Side-chain swaps in a nanobody against a helix-turn-helix protein

The target is a helix-turn-helix domain protein from Syntrophorhabdaceae bacterium PtaU1.Bin034.

Target sequence: MKGEEKRKKLLTIESAAESYSQNIRTLRTSCLLGKVKGVKIGRKWFVTPEEMERLSREGYRNPHDPH

Starting nanobody, numbered sequentially rather than by an antibody scheme: QVQLVESGGGLVQAGGSLRLSCAVSGRIPSNWLVGWFRQAPGKEREFVATINWDGTYKLYADSVKGRFTISRDTAKNMVFLQMNSLKIEDTALYYCAVAFIKDDIDVDSPSYYTYWGQGTQVTVSS

This is the structural model for those sequences.
Amino acid sequence: MKGEEKRKKLLTIESAAESYSQNIRTLRTSCLLGKVKGVKIGRKWFVTPEEMERLSREGYRNPHDPH
Amino acid sequence: QVQLVESGGGLVQAGGSLRLSCAVSGRIPSNWLVGWFRQAPGKEREFVATINWDGTYKLYADSVKGRFTISRDTAKNMVFLQMNSLKIEDTALYYCAVAFIKDDIDVDSPSYYTYWGQGTQVTVSS
């Protein structure tokens, strides 16, 4: 396995919600509250596939540690 | 129409530092990424770093993380790449480029970047 750079994706929360079977309203709210690590670029929220995989394993982040 | 002009390249000894600048002409919408790529002779163009318009998102290639810092001057349409602890392997033609973010994106893929500068050469000697 190459230990080199991996492709880095940003998914819209719409695409992420569909691909990871998540509720989009919950995902958007979670980005706003820091329960999911999101990036707002322009008027849209984005998440990484890595964060969505973490969400699937561990659930939403603690409100006392929003990132 | 968007134009990009890189500057700040040159010859530097290994372990040294250089600061690259990218001047972006025109008004830049908030949904842009500005990134740095590099290409060594005989190799494919390689992602180095990217920054969004307001500076809240930055990403670095693993090979430069901890050594390079991307930044943005909000008063000027300028993006910078501070390159420290330079290695011979960092020798390349460095390009800045702009991507418009409307949908899912591979941030490190050159194919998502629409406008490109002509590049500035960085040569690191031992």
């Amino acid at each position: 396995m190459k230990g080199e750079e991996k492709r880095k994706k940003l998914l819209t929360i719409e695409s992420a919600a569909e691909s990871y079977s998540q509720n989009i309203r919950t995902l958007r709210t979670s980005c706003l509250l820091g329960k999911v690590k999101g990036v707002k670029i322009g008027r849209k929220w984005f998440v990484t596939p890595e964060e969505m995989e973490r969400l699937s394993r561990e659930g939403y982040r603690n409100p006392h540690d929003p990132h | 129409q968007v134009q990009l002009v890189e500057s700040g390249g040159g010859l530097v000894q290994a372990g040294g530092s250089l600061r690259l600048s990218c001047a972006v002409s025109g008004r830049i919408p908030s949904n842009w990424l500005v990134g740095w790529f590099r290409q060594a002779p005989g190799k494919e163009r390689e992602f180095v770093a990217t920054i969004n318009w307001d500076g809240t998102y930055k990403l670095y290639a693993d090979s430069v993380k901890g050594r390079f810092t991307i930044s943005r001057d909000t008063a000027k349409n300028m993006v910078f790449l501070q390159m420290n602890s330079l290695k011979i392997e960092d020798t390349a033609l460095y390009y800045c480029a702009v991507a418009f973010i409307k949908d899912d994106i591979d941030v490190d893929s050159p194919s998502y970047y629409t406008y490109w500068g002509q590049g500035t050469q960085v040569t690191v000697s031992s």

Every structure and binding effect described here is computed, not measured.

1. Swapping aspartate 106 to tyrosine in CDR3 leaves predicted binding about the same as for the parent sequence, the best design so far. The aspartate only grazes the target's Lys8 and Lys9, whereas the ring settles against Lys9, and the binder's framework Asp62 picks up a salt bridge to Lys8. These contacts bring no evident net benefit, and the swap is not kept.

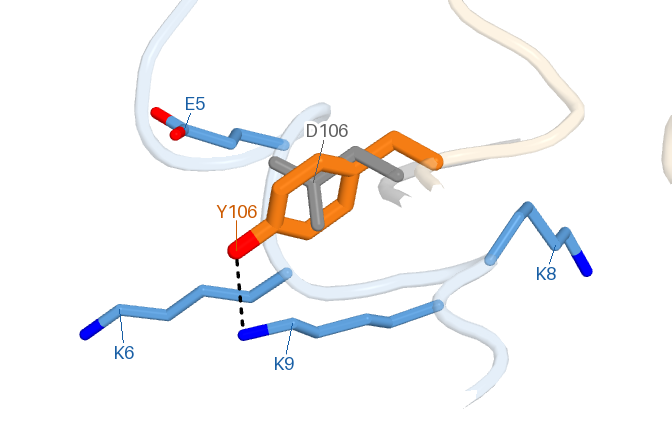
Aspartate 106 to tyrosine near the target's Glu5, Lys6, Lys8 and Lys9, with the old side chain gray, the new one orange and target residues blue. These views use one predicted model apiece and draw its polar contacts as dashes; the description keeps to bonds found in a majority of the models.

2. Serine 30 to glycine, in CDR1, makes little difference to predicted complex formation. The main-chain hydrogen bond from this position to the target's Gly42 disappears, while the binder's Asp106 comes to rest against the target's Arg7. The CDR1 bond seems dispensable, or at least replaceable. The parent sequence stays.

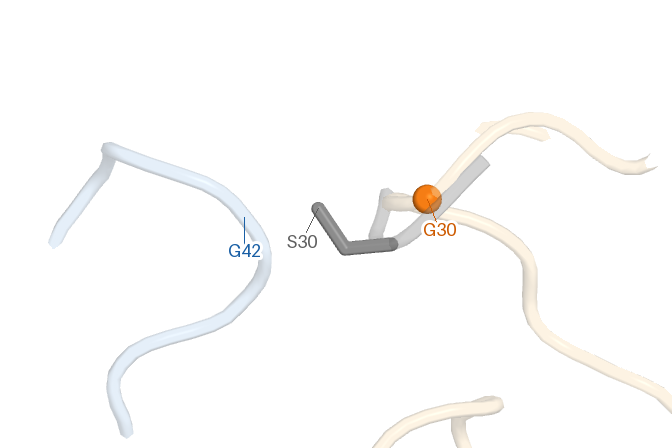
Serine 30 to glycine, shown with the target's Gly42.

3. Aspartate 108 to threonine, in CDR3, weakens the modelled interface. The aspartate lies along the target's Arg7 and Lys8 and hydrogen-bonds to the Lys8 backbone; threonine keeps only the packing against Lys8. Its hydroxyl sits closer to the main chain and probably cannot reach the same partner. The swap is dropped.

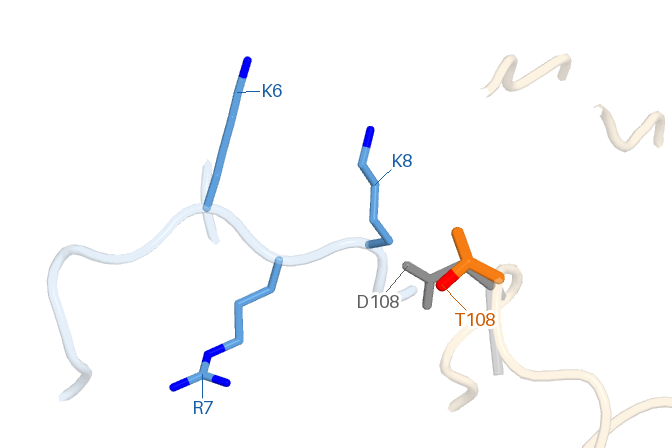
Aspartate 108 to threonine beside the target's Lys6, Arg7 and Lys8.

4. If we swap tyrosine 57 to tryptophan in CDR2, with isoleucine 101 to phenylalanine and proline 110 to valine in CDR3, binding is expected to fall sharply. In the parent sequence, Tyr57 covers the target's Leu10 and Val39, Ile101 meets its Ile41 and Phe46, and Pro110 has no lasting contact. The variant cannot be placed reliably. Larger rings may crowd the hydrophobic surface, or losing proline may loosen the loop; we cannot tell which. None is kept.

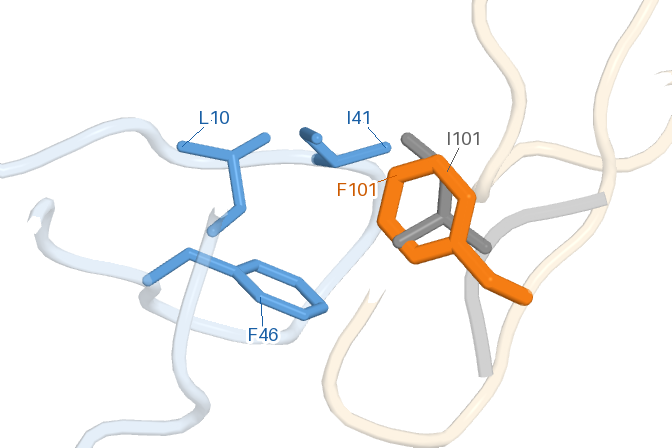
Isoleucine 101 to phenylalanine, with the target's Leu10, Ile41 and Phe46.

5. The interface after swapping aspartate 104 to tryptophan in CDR3 is predicted to be far less stable. Asp104 rests against the target's Leu11 and hydrogen-bonds to Thr12, including its backbone, and to Ser15 in the helix. A small carboxylate suits this cluster of donors, and a bulky indole cannot accept those bonds. No convincing complex emerges, so the aspartate stays.

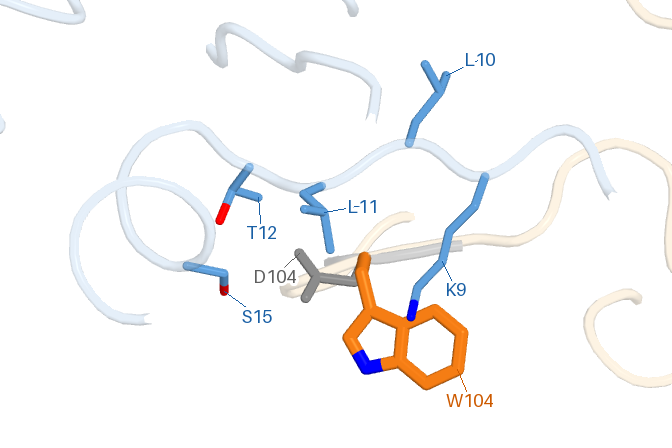
Aspartate 104 to tryptophan among the target's Lys9, Leu10, Leu11, Thr12 and Ser15.

6. Relative to the parent sequence, tyrosine 57 to arginine is predicted to bind much worse. The CDR2 ring that lies on the target's Leu10 and Val39 gives way to a flexible, charged chain, and the model finds no dependable binding arrangement. Plausibly, a positive charge is a poor substitute over hydrophobic side chains on an already basic target. Tyrosine is retained.

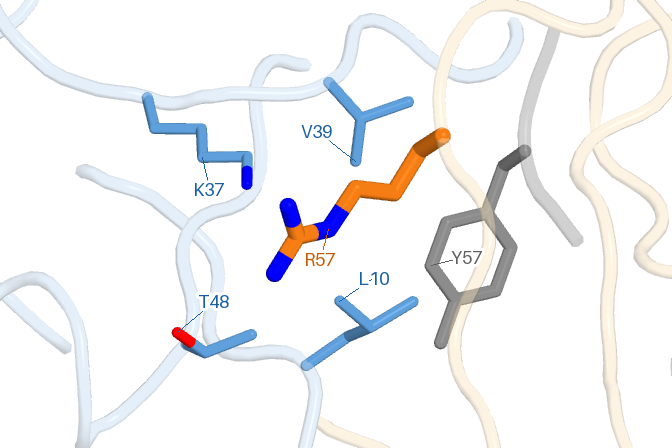
Tyrosine 57 to arginine near the target's Leu10, Lys37, Val39 and Thr48.

7. Three CDR3 swaps, isoleucine 101 to tryptophan, lysine 102 to glutamate and isoleucine 105 to phenylalanine, together give a predicted loss. Trp101 leaves the target's Ile41 and only brushes Phe46, while Phe105 spreads from Leu10 onto both. Glu102 forms a salt bridge with the target's Arg43 and leans on Lys44, but the main-chain bond to that lysine is gone. The nanobody shifts, bringing its Asn31 and Leu33 onto the target's Ile41 and breaking the Ser30 bond to Gly42. The new contacts apparently do not repay the rearrangement, and the set is discarded.

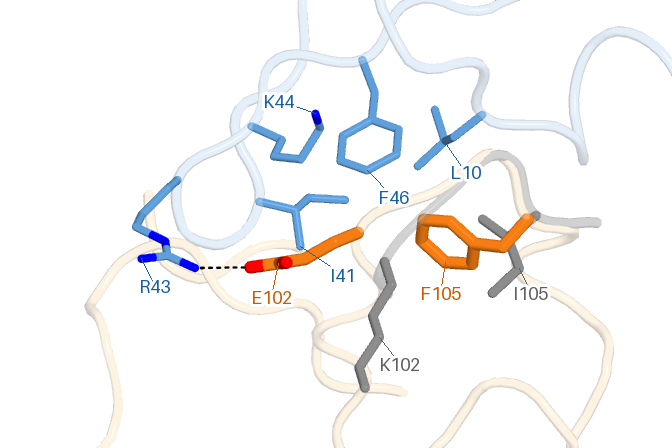
Isoleucine 105 to phenylalanine and lysine 102 to glutamate, with the target's Leu10, Ile41, Arg43, Lys44 and Phe46.

8. Valine 107 to leucine, in CDR3, leaves the modelled interface about as strong as before. Both residues pair main chain to main chain with the target's Lys8 and touch Leu10, and leucine adds packing against Lys8. Elsewhere, the binder's Ser30 loses its bond and its Asp62 approaches the target's like-charged Glu4. Either aliphatic side chain seems to serve, and valine stays.

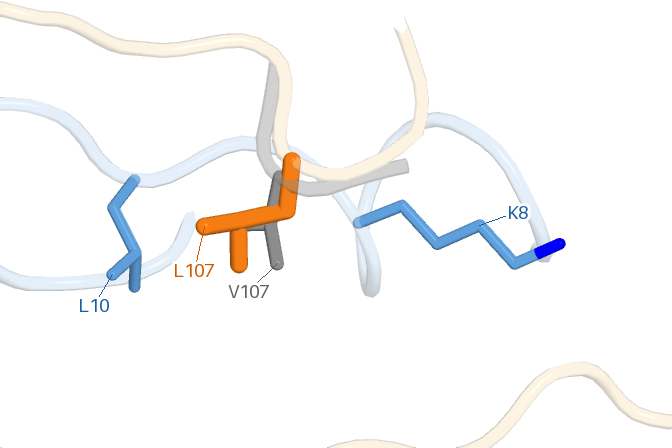
Valine 107 to leucine against the target's Lys8 and Leu10.

9. If we swap aspartate 104 to glutamate, predicted binding drops steeply. The charge is unchanged and the side chain just one methylene longer, yet the complex can no longer be modelled with confidence. The hydrogen bonds to the target's Thr12 and Ser15 therefore seem to depend on exact reach, with charge alone insufficient. The parent sequence stands.

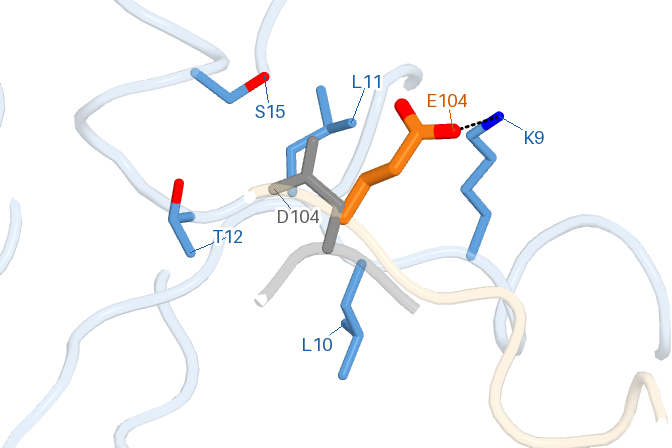
Aspartate 104 to glutamate, with the target's Lys9 through Thr12 and Ser15.

10. With asparagine 31 to aspartate in CDR1, plus isoleucine 101 to threonine and aspartate 106 to serine in CDR3, the modelled interface is less stable. Asp31 and the binder's Leu33 close in on the target's Ile41, Thr101 still meets Ile41 and Phe46, and Ser106 stays at the fringe of Lys8 and Lys9. The contacts do not explain the loss, though polar groups against a hydrophobic patch could be costly. None carries forward.

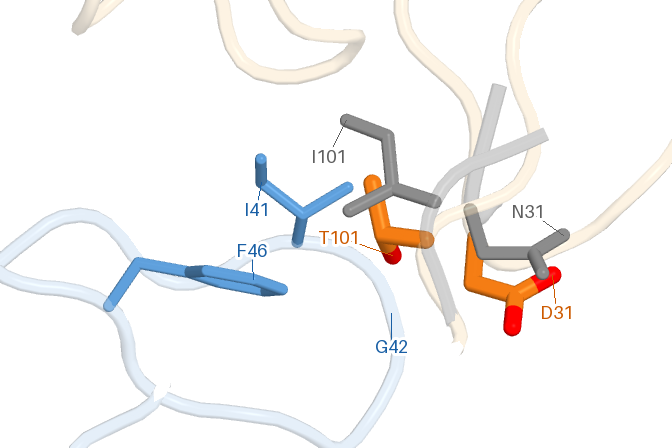
Isoleucine 101 to threonine and asparagine 31 to aspartate near the target's Ile41, Gly42 and Phe46.

11. Against the parent sequence, aspartate 104 to glycine is predicted to bind worse. The contacts with the target's Leu11, Thr12 and Ser15 vanish, replaced by a main-chain bond to Leu10. CDR2 engages the target's Lys40 and Ile41, while the binder's Ser30 lets go of Gly42. The loss is milder than with tryptophan or glutamate, suggesting that an empty site is easier to accommodate than an ill-fitting side chain. Aspartate remains.

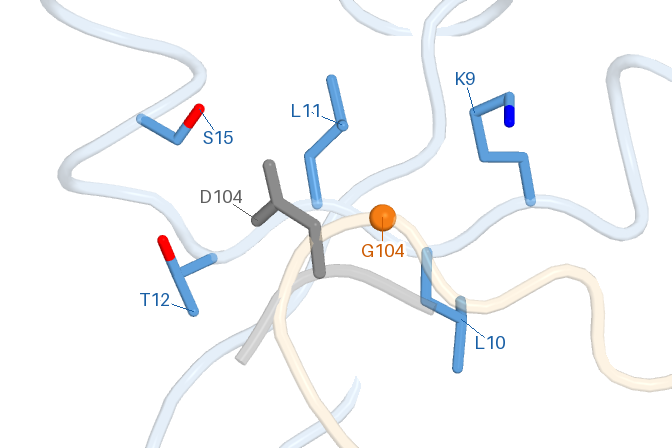
Aspartate 104 to glycine beside the target's Lys9, Leu10, Leu11, Thr12 and Ser15.

12. Lysine 102 to aspartate, in CDR3, gives a predicted gain in complex formation. The binder's main chain still hydrogen-bonds to the target's Lys44, and the new carboxylate adds a salt bridge to the same residue. Replacing a positive charge beside a lysine with a negative one is the likely benefit. Glutamate here in trial 7 came with other swaps and a shifted complex, so it was no clean test of charge. This variant becomes the parent sequence.

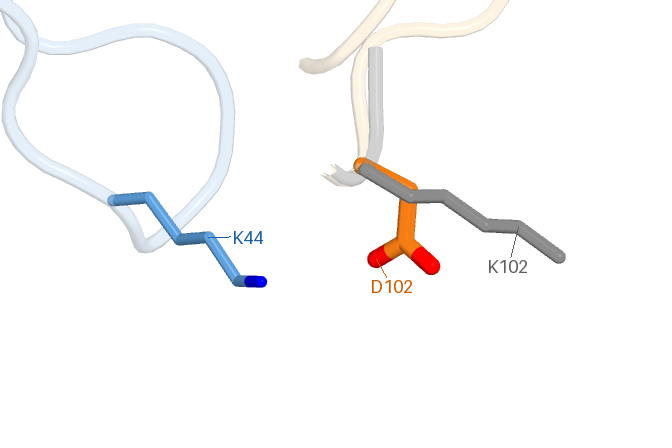
Lysine 102 to aspartate next to the target's Lys44.

13. Leucine 33 to arginine, in CDR1, greatly weakens the modelled interface. The leucine makes only glancing contact with the target's Ile41, yet with arginine the nanobody has no trustworthy placement. A long, charged side chain may be hard to house beside the hydrophobic patch, so even a light contact can be a sensitive position. Leucine stays.

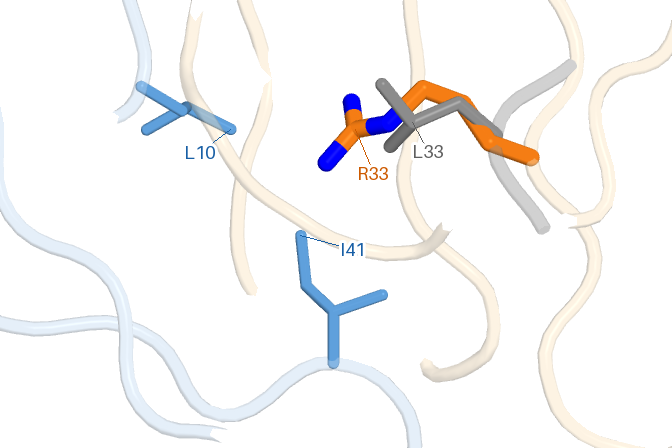
Leucine 33 to arginine, with the variant laid onto the parent sequence's pose near the target's Leu10 and Ile41.

14. If we swap asparagine 31 to serine in CDR1, asparagine 52 to serine in CDR2 and aspartate 102 to tyrosine in CDR3, binding is expected to go down. Both serines, like the asparagines before them, only skim the target around Ile41. Tyr102 gives up the salt bridge and the main-chain bond to the target's Lys44. That is the most visible cost, although the serines may contribute. The parent sequence is unchanged.

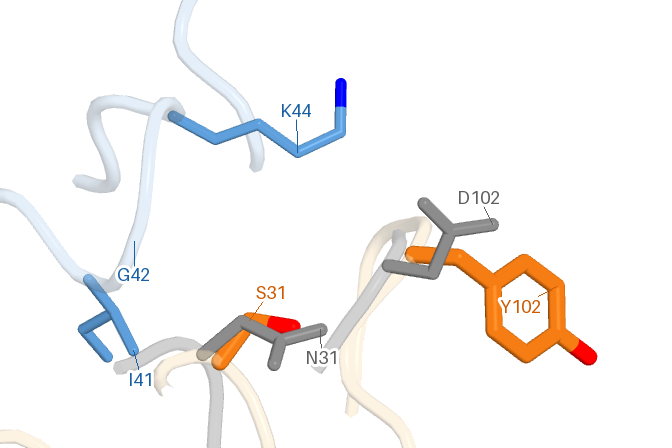
Asparagine 31 to serine and aspartate 102 to tyrosine, with the target's Ile41, Gly42 and Lys44.

15. After aspartate 106 to tyrosine, aspartate 108 to asparagine and serine 109 to aspartate, all in CDR3, the interface is predicted to be more stable. In the current parent sequence, Asp106 forms a salt bridge with the target's Lys9 and Asp108 simply rests on Lys8. Now Tyr106 lies against Arg7 and Lys9, while Asn108 hugs Arg7 and Lys8 and hydrogen-bonds to the backbone of Lys6 and Lys8, helped perhaps by an amide's ability to both donate and accept. Asp109 just reaches Arg7, and the binder's Val107 gains contact with Lys8. Tyrosine alone was neutral in trial 1, on an earlier background, so the credit belongs to the set. All three enter the parent sequence.

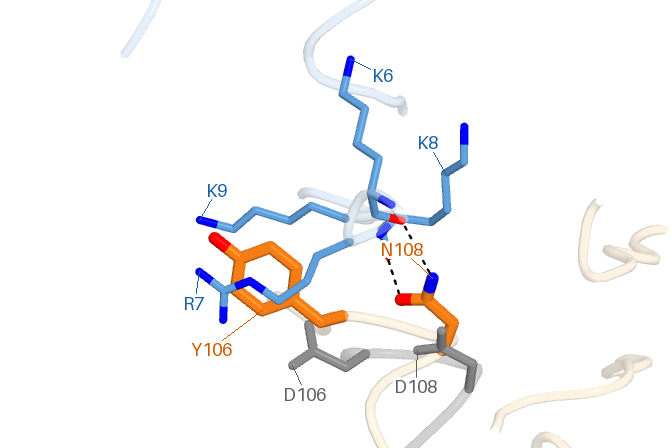
Aspartate 108 to asparagine and aspartate 106 to tyrosine along the target's Lys6, Arg7, Lys8 and Lys9.

16. Relative to this parent sequence, asparagine 52 to serine in CDR2, with aspartate 103 to glycine and isoleucine 105 to alanine in CDR3, is predicted to bind far worse. Positions 52 and 103 touch the target only lightly before and after, and Ala105 keeps the main-chain bond to the target's Leu10. CDR2 gains contacts along the target's Lys40 to Gly42 as the binder's Ser30 loses its bond. These changes hardly explain so large a loss, though a glycine could loosen the loop beside the binder's Asp104. The set is dropped.

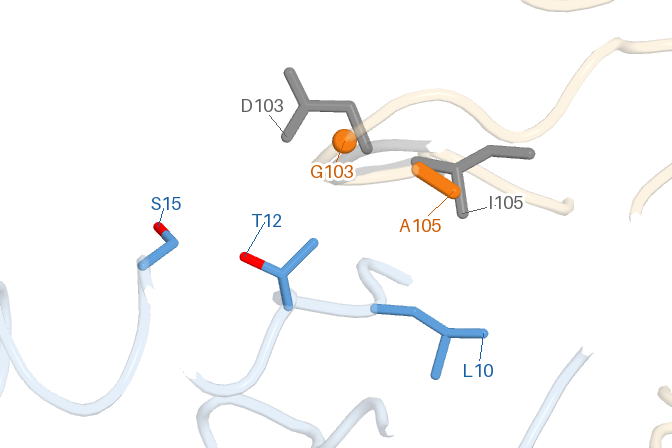
Isoleucine 105 to alanine and aspartate 103 to glycine near the target's Leu10, Thr12 and Ser15.

17. Aspartate 104 to threonine, tyrosine 106 to glutamate and asparagine 108 to tryptophan together bring a large predicted loss. They remove the side chains that bond to the target's Thr12 and Ser15, lie against Arg7 and Lys9, and bond to the Lys6 and Lys8 backbone, and no credible complex results. Position 104 is a natural suspect given its history, but it is not isolated here. None is kept.

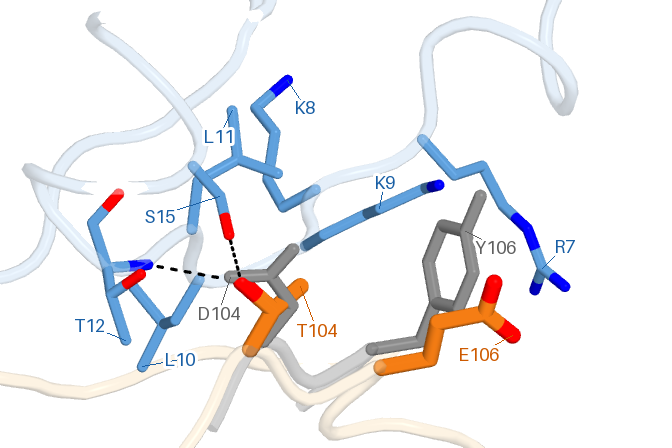
Aspartate 104 to threonine and tyrosine 106 to glutamate, with the target's Arg7 through Thr12 and Ser15.

18. Isoleucine 105 to tyrosine weakens the modelled interface severely. The main-chain hydrogen bond to the target's Leu10 is present with either residue, so the contacts offer no explanation. A large ring may be awkward in the middle of this paired stretch, which would also fit the shift seen when phenylalanine was among the swaps in trial 7. Isoleucine stays.

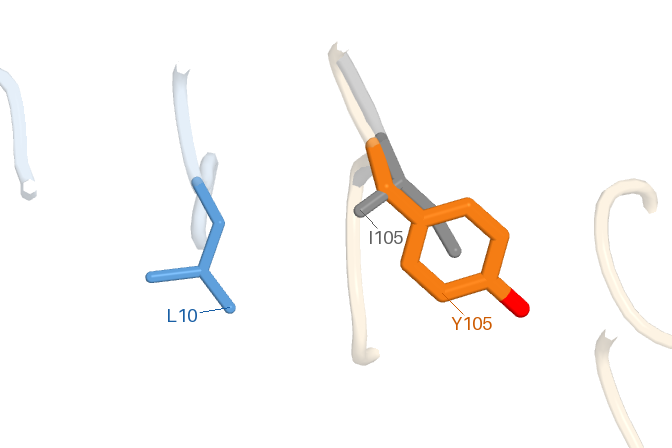
Isoleucine 105 to tyrosine beside the target's Leu10.

19. If we swap isoleucine 105 to alanine alone, binding is expected to stay roughly flat. The main-chain bond to the target's Leu10 persists, and the rest of the side chain appears to add little. The loss in trial 16 thus probably comes from the swaps at 52 or 103, or from the combination. The parent sequence is retained.

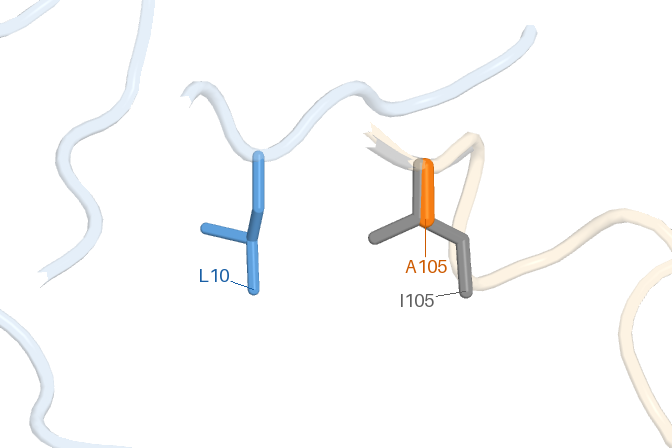
Isoleucine 105 to alanine beside the target's Leu10.

The best design overall is the parent sequence from trial 15, carrying lysine 102 to aspartate, aspartate 106 to tyrosine, aspartate 108 to asparagine and serine 109 to aspartate. Its interface is modelled with confidence, and it is predicted to bind better than the starting nanobody.

Final sequence: QVQLVESGGGLVQAGGSLRLSCAVSGRIPSNWLVGWFRQAPGKEREFVATINWDGTYKLYADSVKGRFTISRDTAKNMVFLQMNSLKIEDTALYYCAVAFIDDDIYVNDPSYYTYWGQGTQVTVSS

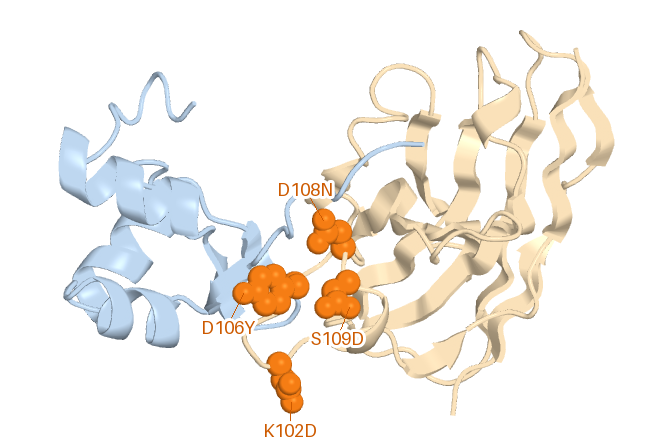
The whole final complex, with the target pale blue, the binder pale orange and the side chains that differ from the start as orange spheres.

The predictions favor a CDR3 that runs along the target's Lys6 to Thr12, with the main chain at binder positions 105 and 107 pairing with Leu10 and Lys8. Isoleucine or alanine serves at 105, and valine or leucine at 107. The clearest side-chain requirement is aspartate at 104, facing the target's Thr12 and Ser15; every variant that replaces it is predicted to bind worse.

Around that core, the models favor aspartate over lysine at 102, near the target's Lys44, although the final model retains only the main-chain bond there and not the salt bridge. Tyr106, Asn108 and Asp109 are favored as a group along the target's basic Lys6 to Lys9, with position 108 apparently needing a polar group that reaches the backbone. The hydrophobic surface is best left covered as it is, with the binder's Tyr57 on Leu10 and Val39 and its Ile101 on Ile41 and Phe46, though 101 is never varied alone.

The predictions argue against arginine at binder positions 33 or 57, tyrosine at 105, threonine at 108 and any departure from aspartate at 104, even one as modest as glutamate.